Target, a PadR family transcriptional regulator from Thermoprotei: MSDTKALERLRKKLTIENLWLYIIKIMMDEAKPLKAYDLKVKLRERFEINPPAVTVYTVIYRMNREGLLVKRVVKEETFYEPTNKGIEAFKQGVLFIEETLAKLKI

Starting binder, a nanobody (VHH) of 116 residues: EVQLVESGGGLVQAGGSLRLSCAASGSIGSILWMGWYRQAPGKQRVVVASISDQGVPLYSNSVKGRFTISRDNAKNTVYLQMNSLKPEDTAVYYCWLWESAGGDYWGQGTQVTVSS

Structure prediction before any mutation:
Amino acid sequence: MSDTKALERLRKKLTIENLWLYIIKIMMDEAKPLKAYDLKVKLRERFEINPPAVTVYTVIYRMNREGLLVKRVVKEETFYEPTNKGIEAFKQGVLFIEETLAKLKI
Amino acid sequence: EVQLVESGGGLVQAGGSLRLSCAASGSIGSILWMGWYRQAPGKQRVVVASISDQGVPLYSNSVKGRFTISRDNAKNTVYLQMNSLKPEDTAVYYCWLWESAGGDYWGQGTQVTVSS
Repeated sequence: MSDTKALERLRKKLTIENLWLYIIKIMMDEAKPLKAYDLKVKLRERFEINPPAVTVYTVIYRMNREGLLVKRVVKEETFYEPTNKGIEAFKQGVLFIEETLAKLKI
Repeated sequence: EVQLVESGGGLVQAGGSLRLSCAASGSIGSILWMGWYRQAPGKQRVVVASISDQGVPLYSNSVKGRFTISRDNAKNTVYLQMNSLKPEDTAVYYCWLWESAGGDYWGQGTQVTVSS
């Protein structure tokens, strides 16, 4: 069954347009620092989200500017980890989704 | 070479508490992350908790609210306070760290057994 345009928009809003949620989740679950490429691979493996690499870098850049993650350069390699602010934002985001779903359930 | 020495495991009744510690020694660069994994019999080793050098803790869902991870950067030591223990927490608990020069290091493991 093909999606309607409205459903396609919803899927994008909940996934690629809010990639930060999935990036924080991956970083929390891996319990070690990750490179941007690792995040791209994990997005596909765990969530079936396959954004272009440039999209992943753009989202990571915005997340860093907003203080949701920090970058660390070790031996010319760049690694990322979540901040307390990022983890809290993730928790609030999940709570919002949960509350919204509860209101929409038949 | 980095060596990790765990302590604090043992046998405890359900509902009880244990405190694990793990000290890192040897030729150590900057320790960016320290943490704990566990492996129950017949199962894969899974993350329990980790903590960054900036004090940001991460917990698996199965231990949130019951376990608290902390670290003492001056002593290169990580701690796991384990409260409200359940029989399903029974496992070998492995200390883990990642340091900037050499990557991942693992301890030998300490047995935690929670009896009903």

The site combines a helix end and loop of the target, Met27 to Pro33, with strands carrying Arg72, Val74, Phe79, Glu81 and Pro82. At the start, binder Trp33 lies against target Pro33 and hydrogen bonds to Glu81, while binder Asp53 forms a salt bridge with target Arg72. Binder Leu58 and Trp98 add nonpolar contacts. Residues are numbered sequentially along each chain, without an antibody numbering scheme.

All structures and binding effects here are model predictions, and experiments might show otherwise.

## Mutant 1: Gln54Arg

If Gln54Arg is introduced into CDR2, binding is predicted to improve. The glutamine only grazes target Arg72, and the arginine puts a second positive charge near it. Like charges normally repel, so the contacts do not explain the gain. This mutant becomes the parent sequence, the best design so far and the base for further mutations.

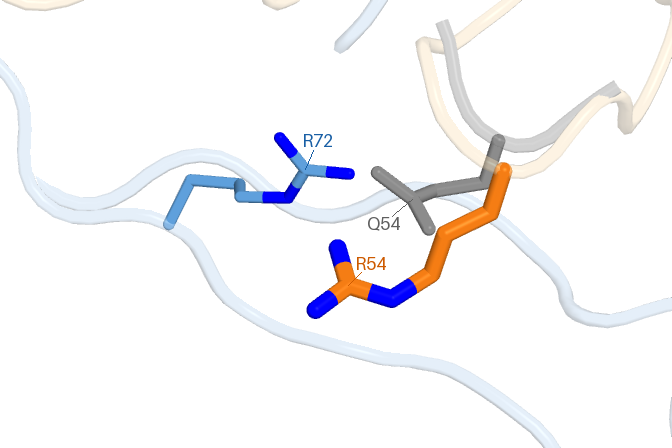
Gln54Arg beside target Arg72, with the old side chain gray, the new one orange and the target residue blue. These views use one predicted model apiece and draw its polar contacts as dashes; the description keeps to bonds found in a majority of the models.

## Mutant 2: Glu99Met

Relative to the parent sequence, Glu99Met makes a roughly equivalent binder in the prediction. Either side chain at this CDR3 position just brushes target Val74, which may be why removing the charge matters little. The parent sequence is unchanged.

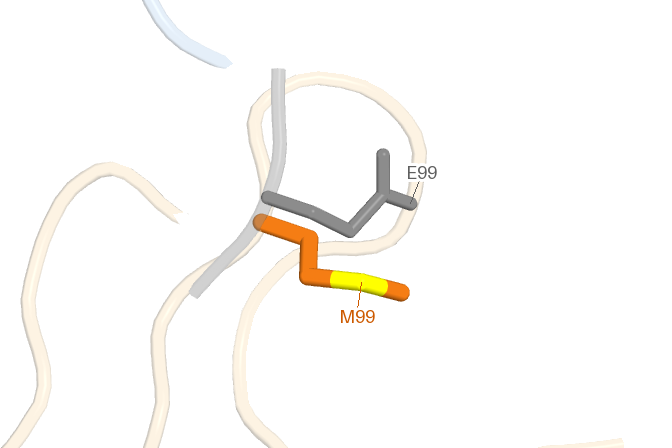
Glu99Met, with no target residue near enough to draw.

## Mutant 3: Asp53Pro and Tyr59Phe

Assuming the binder acquires Asp53Pro and Tyr59Phe in CDR2, the complex is expected to be far less stable. In the parent sequence, Asp53 pairs with target Arg72, and Tyr59 skims target Met28, Asp29 and Ala31. The mutant cannot be placed reliably on the target. Proline removes the charge and restricts the backbone, a plausible cause, though the two mutations are not separated. Neither is kept.

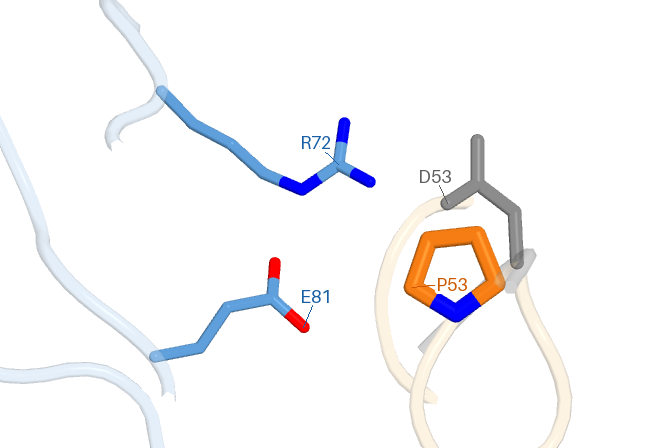
Asp53Pro with target Arg72 and Glu81.

## Mutant 4: Gly55Ser and Trp98Val

Applied to the parent sequence, Gly55Ser with Trp98Val strongly favors predicted binding. Position 55 in CDR2 has no lasting target contact before or after. In CDR3, Trp98 covers target Pro33, Val74 and Phe79, whereas valine only just reaches Val74. Binder Trp33 now picks up target Val74 and Phe79, suggesting that removing one bulky ring lets another settle onto this nonpolar patch. The gain belongs to the pair, and both mutations are carried forward.

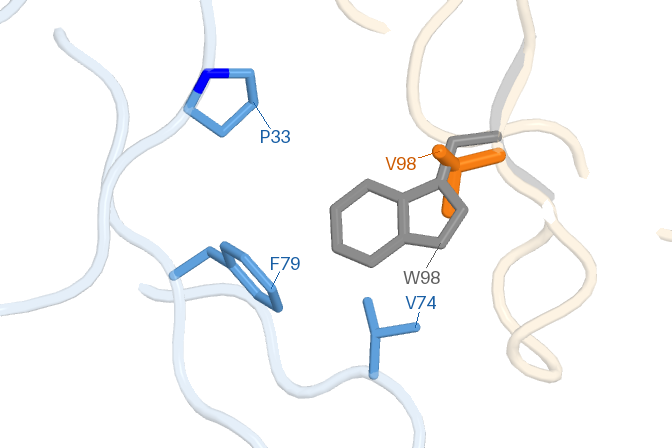
Trp98Val with target Pro33, Val74 and Phe79.

## Mutant 5: Ser50Gly and Leu58Val

In this model, Ser50Gly and Leu58Val appear to leave the binder much worse at binding. These CDR2 positions face the target loop: Ser50 hydrogen bonds to the backbone of target Ala31, and Leu58 rests on target Ala31, Lys32 and Pro82. No dependable arrangement emerges for the mutant. Losing a hydroxyl and shortening a nonpolar side chain could each loosen that grip. Both mutations are dropped.

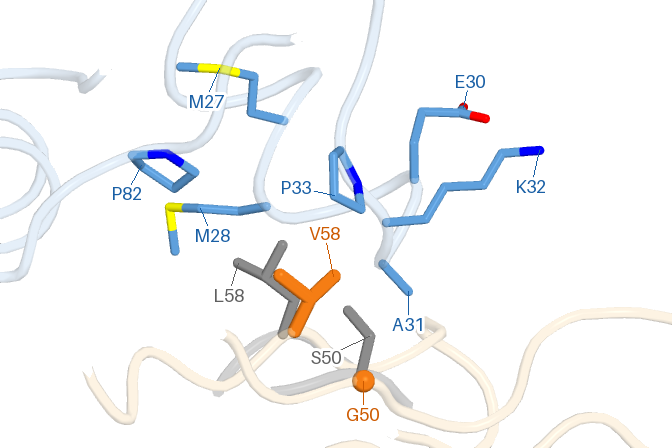
Leu58Val and Ser50Gly, overlaid on the parent's pose, with target residues including Ala31, Lys32 and Pro82.

## Mutant 6: Glu99Met and Gly102Gln

Computed binding by the mutant with Glu99Met and Gly102Gln surpasses that of the parent sequence. Met99 still only brushes target Val74. Gly102 lightly touches target Val74 and Lys75, and Gln102 only Lys75. Elsewhere in CDR3, Val98 closes onto target Val74 and Ser100 gains a backbone-to-backbone hydrogen bond with target Lys75. Since Glu99Met alone is neutral in an earlier background, Gln102 is the likelier contributor, perhaps by shaping the loop. Both join the parent sequence.

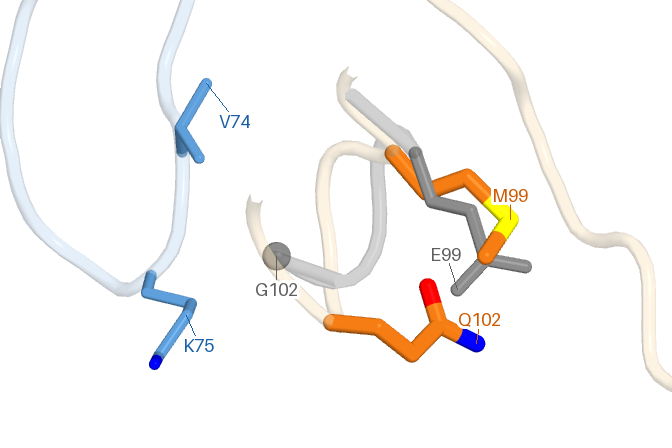
Gly102Gln and Glu99Met with target Val74 and Lys75.

## Mutant 7: Tyr59Gly and Ser100Asp

If Tyr59Gly and Ser100Asp are introduced, binding is predicted to weaken. Position 59 loses a faint contact with target Asp29, and Asp100 retains the backbone bond to target Lys75. Such small changes leave the loss unexplained, although glycine might make CDR2 too flexible. The parent sequence stands.

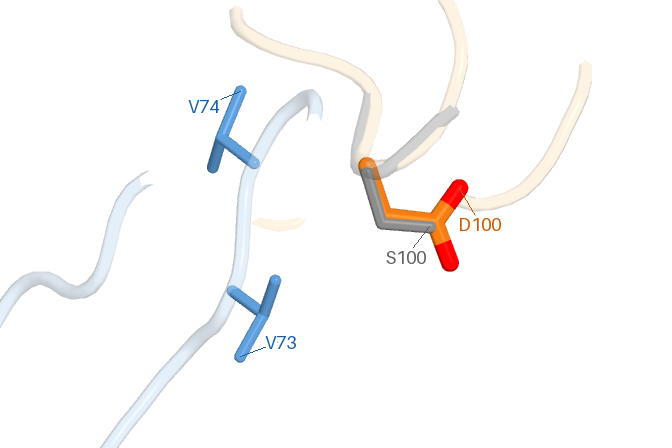
Ser100Asp with target Val73 and Val74.

## Mutant 8: Arg54Lys and Leu58Met

Relative to the parent sequence, Arg54Lys with Leu58Met makes a poorer predicted binder. Lys54 stays positive but has little contact with target Arg72, and Met58 meets target Ala31, Lys32 and Pro82 as leucine does. The more flexible methionine may fit less snugly, but the contacts single out neither mutation. Both are set aside.

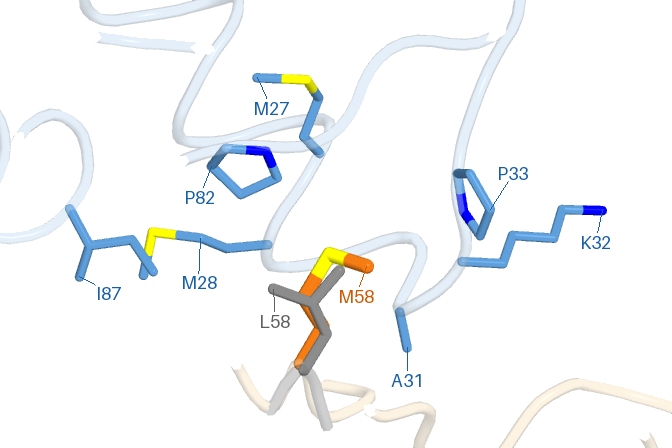
Leu58Met with target residues including Ala31, Lys32 and Pro82.

## Mutant 9: Trp33Ser and Val98Phe

Assuming the binder acquires Trp33Ser and Val98Phe, the modelled complex is far less stable. Trp33 in CDR1 spans target Pro33, Arg72, Val74, Phe79 and Glu81 and hydrogen bonds to the last. Serine keeps only a glancing contact with target Pro33. Phe98 moves from target Val74 to Pro33 and Phe79, but a ring supplied from CDR3 apparently cannot replace the tryptophan. The mutant is discarded.

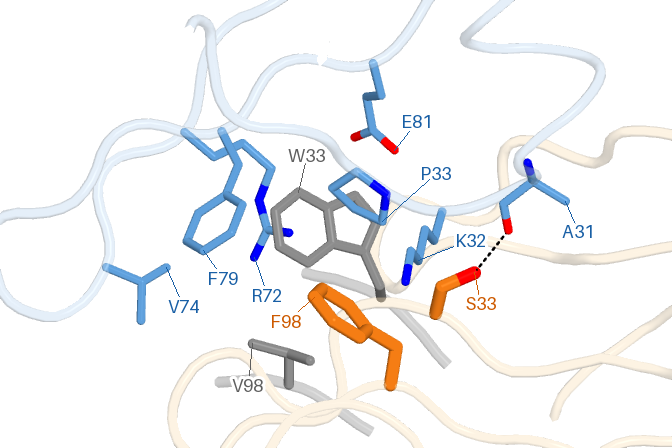
Trp33Ser and Val98Phe with target residues including Pro33, Val74, Phe79 and Glu81.

## Mutant 10: Gly29Ser

Applied to the parent sequence, Gly29Ser is predicted to be about neutral for binding. This CDR1 position makes no consistent contact with the target as either residue, so a small added side chain probably has little to affect. Gly29 stays.

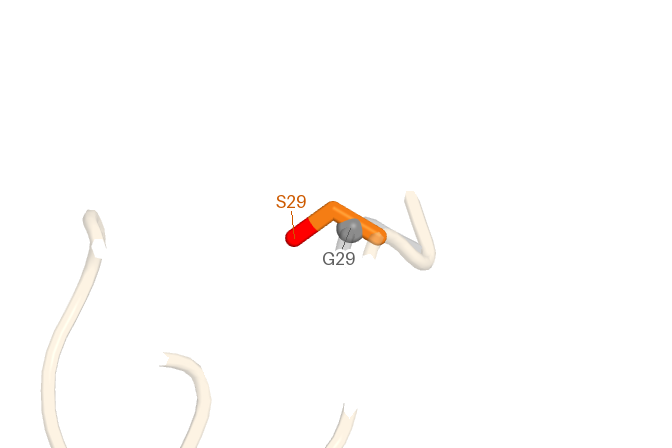
Gly29Ser, with no target residue close enough to show.

## Mutant 11: Arg54Leu and Gln102Gly

In this model, Arg54Leu and Gln102Gly appear to leave the binder worse at binding. Leu54 removes the like charge near target Arg72 and scarcely meets it. With glycine back at 102, binder Val98 loses its packing against target Val74, and binder Ser100 its backbone bond to target Lys75. This reverses the contact gains of mutant 6 and supports a loop-shaping role for Gln102, though Arg54Leu may share the cost. Neither is adopted.

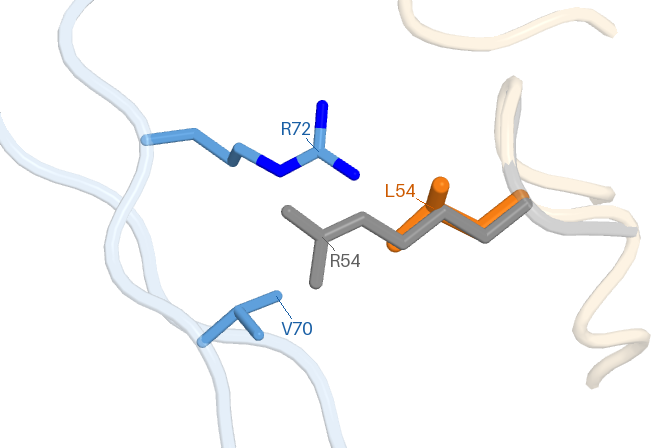
Arg54Leu with target Val70 and Arg72.

## Mutant 12: Leu58Arg and Ser100Tyr

Predicted binding by the mutant with Leu58Arg and Ser100Tyr trails far behind that of the parent sequence. Arg58 keeps target Ala31 but loses Lys32 and Pro82. Tyr100 retains the backbone bond to target Lys75 and adds a hydrogen bond to Arg72. Binder Val47 also reaches target Lys32, and the backbone of binder Ser50 bonds to that of target Ala31. A charge in leucine's largely nonpolar seat may outweigh these additions, although tyrosine could also hurt. The parent sequence is retained.

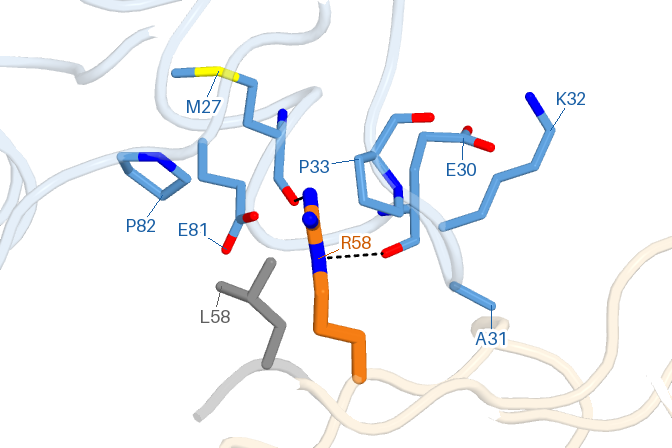
Leu58Arg with target residues including Ala31, Lys32 and Pro82.

## Mutant 13: Trp33Tyr and Leu58Val

If Trp33Tyr and Leu58Val are introduced, binding is expected to weaken sharply. Tyr33 preserves the hydrogen bond to target Glu81 and contact with Pro33 and Arg72, but its smaller ring misses Val74 and Phe79. Val58 trades target Lys32 for Met28, and binder Val47 gains target Glu30. Reduced nonpolar coverage is a reasonable explanation, with the share of each mutation unknown. Neither goes forward.

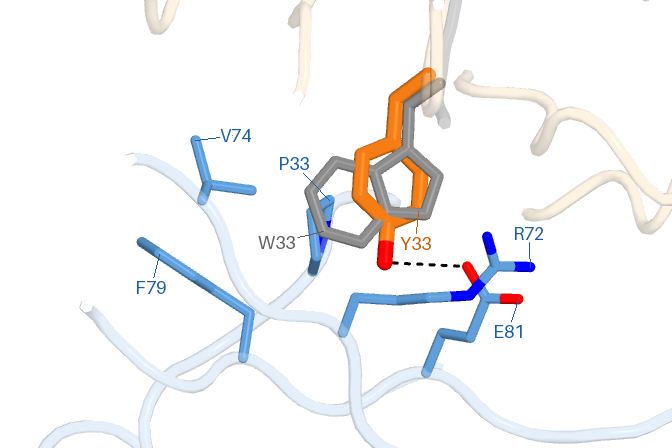
Trp33Tyr with target Pro33, Arg72, Val74, Phe79 and Glu81.

## Mutant 14: Leu32Asp

Relative to the parent sequence, Leu32Asp makes a much poorer binder in the prediction. Leu32 in CDR1 lies against target Arg72, and aspartate replaces that packing with a salt bridge. Arginine offers a hydrocarbon stem as well as a charge, and this one already pairs with binder Asp53. A second carboxylate probably does not repay the lost packing and the cost of shedding water. Leu32 stays.

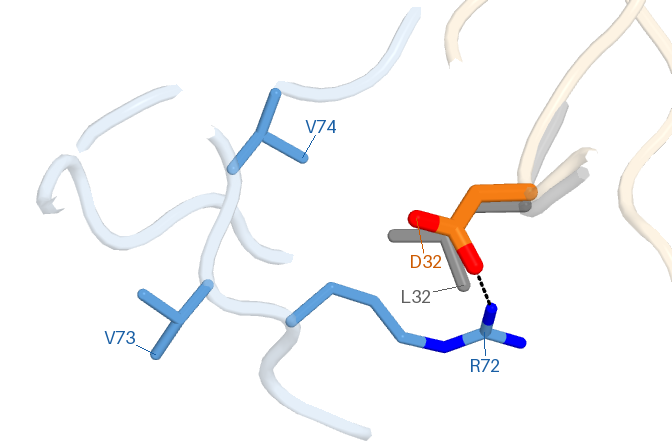
Leu32Asp with target Arg72, Val73 and Val74.

## Mutant 15: Leu32Ile

Assuming the binder acquires Leu32Ile, the computed complex is about as stable as before. Isoleucine rests against target Arg72 as leucine does. Read alongside Leu32Asp, this suggests that nonpolar character matters more here than exact branching. The parent sequence is unchanged.

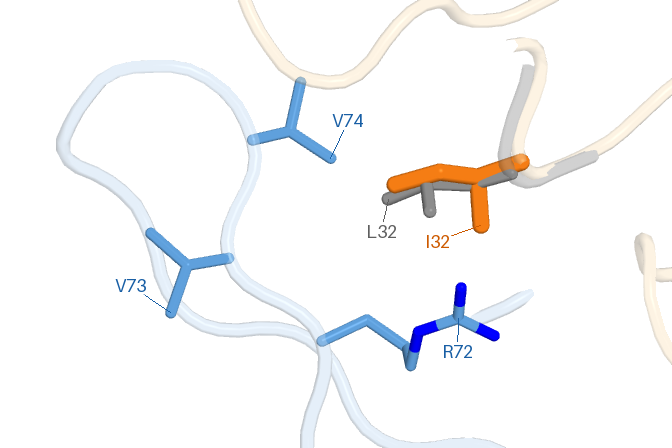
Leu32Ile with target Arg72, Val73 and Val74.

## Mutant 16: Asp53Glu and Leu58Tyr

Applied to the parent sequence, Asp53Glu with Leu58Tyr strongly disfavors modelled binding. Like aspartate, Glu53 pairs with target Arg72 while sitting near the like-charged Glu81. Tyr58 loses target Lys32 but hydrogen bonds to Glu81, and binder Trp96 gains packing against target Pro33. The contacts do not readily explain so large a loss; either larger side chain may strain the fit of CDR2. Both are dropped.

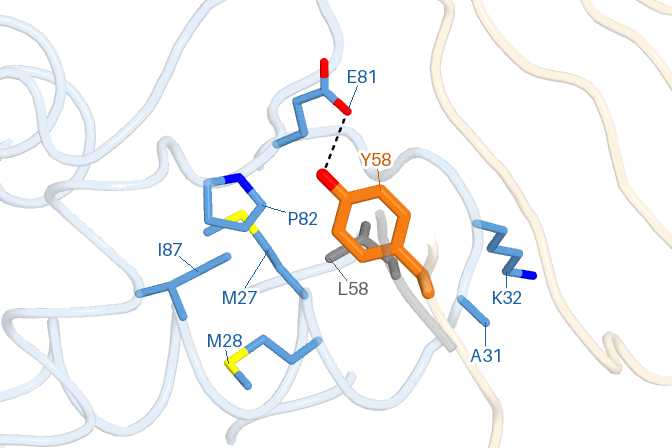
Leu58Tyr with target residues including Ala31, Lys32, Glu81 and Pro82.

## Mutant 17: Ser50Lys and Trp96Arg

In this model, Ser50Lys and Trp96Arg appear to leave the binder far worse at binding. The mutations remove the serine that bonds to target Ala31 and a CDR3 tryptophan at the edge of target Pro33. The mutant's placement is too uncertain to assign contacts. Long, positive side chains may crowd the target loop or repel its Lys32. Neither is kept.

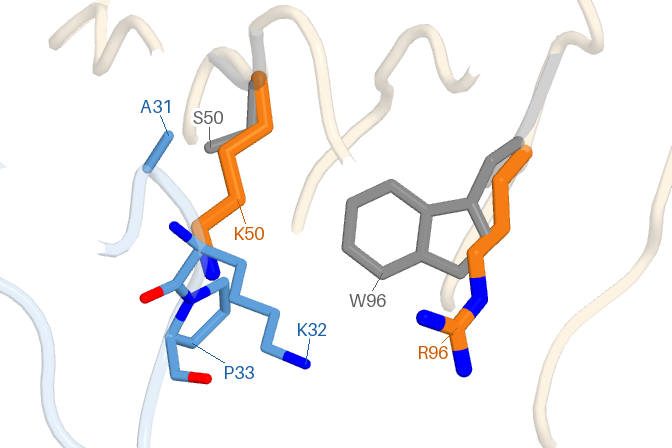
Ser50Lys and Trp96Arg, overlaid on the parent's pose, with target Ala31, Lys32 and Pro33.

## Mutant 18: Val98Tyr

Computed binding by the Val98Tyr mutant falls far short of that of the parent sequence. Tyrosine still lies against target Val74, but binder Ser100 loses its backbone bond to target Lys75, while binder Gln102 gains a backbone hydrogen bond to that residue. The ring seems to displace CDR3. This single mutation supports a preference for a compact residue at 98, consistent with mutants 4 and 9. Val98 stays.

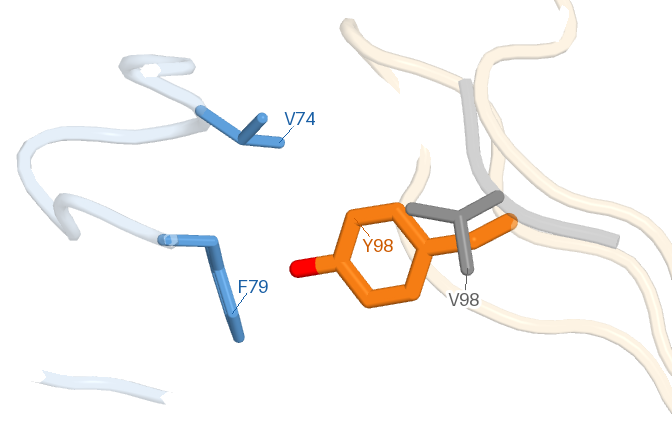
Val98Tyr with target Val74 and Phe79.

## The resulting design

The best design overall is mutant 6: EVQLVESGGGLVQAGGSLRLSCAASGSIGSILWMGWYRQAPGKQRVVVASISDRSVPLYSNSVKGRFTISRDNAKNTVYLQMNSLKPEDTAVYYCWLVMSAQGDYWGQGTQVTVSS

It carries Gln54Arg, Gly55Ser, Trp98Val, Glu99Met and Gly102Gln and is predicted to bind far better than the starting nanobody. Its interface is modelled with confidence and also includes a salt bridge between binder Lys64 and target Asp29.

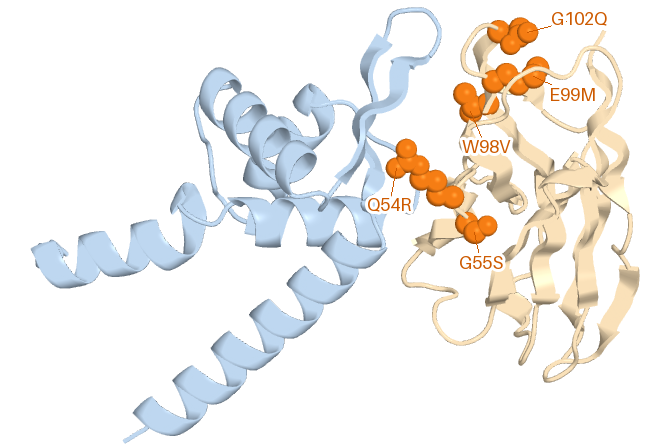
The whole final complex, with the target pale blue, the binder pale orange and side chains that differ from the start as orange spheres.

## What this target wants

The predictions favor tryptophan at binder position 33, large enough to cover target Pro33, Val74 and Phe79 while hydrogen bonding to Glu81, together with a compact valine at 98. They favor leucine or isoleucine at binder position 32 against target Arg72. In CDR3, Gln102 appears to help the Ser100 backbone bond to target Lys75.

In CDR2, the favored set is a small hydrogen-bonding Ser50 at target Ala31, a negative Asp53 at target Arg72 and a nonpolar Leu58 at target Ala31, Lys32 and Pro82, though this evidence comes only from paired mutations. Binder Arg54 is also favored, for reasons the contacts do not show.

The predictions argue against aromatic rings at binder position 98, aspartate at 32 and, less directly, smaller residues at 33 or replacements for Leu58. A new salt bridge or hydrogen bond does not by itself signal better predicted binding here, especially when nonpolar packing is given up for it.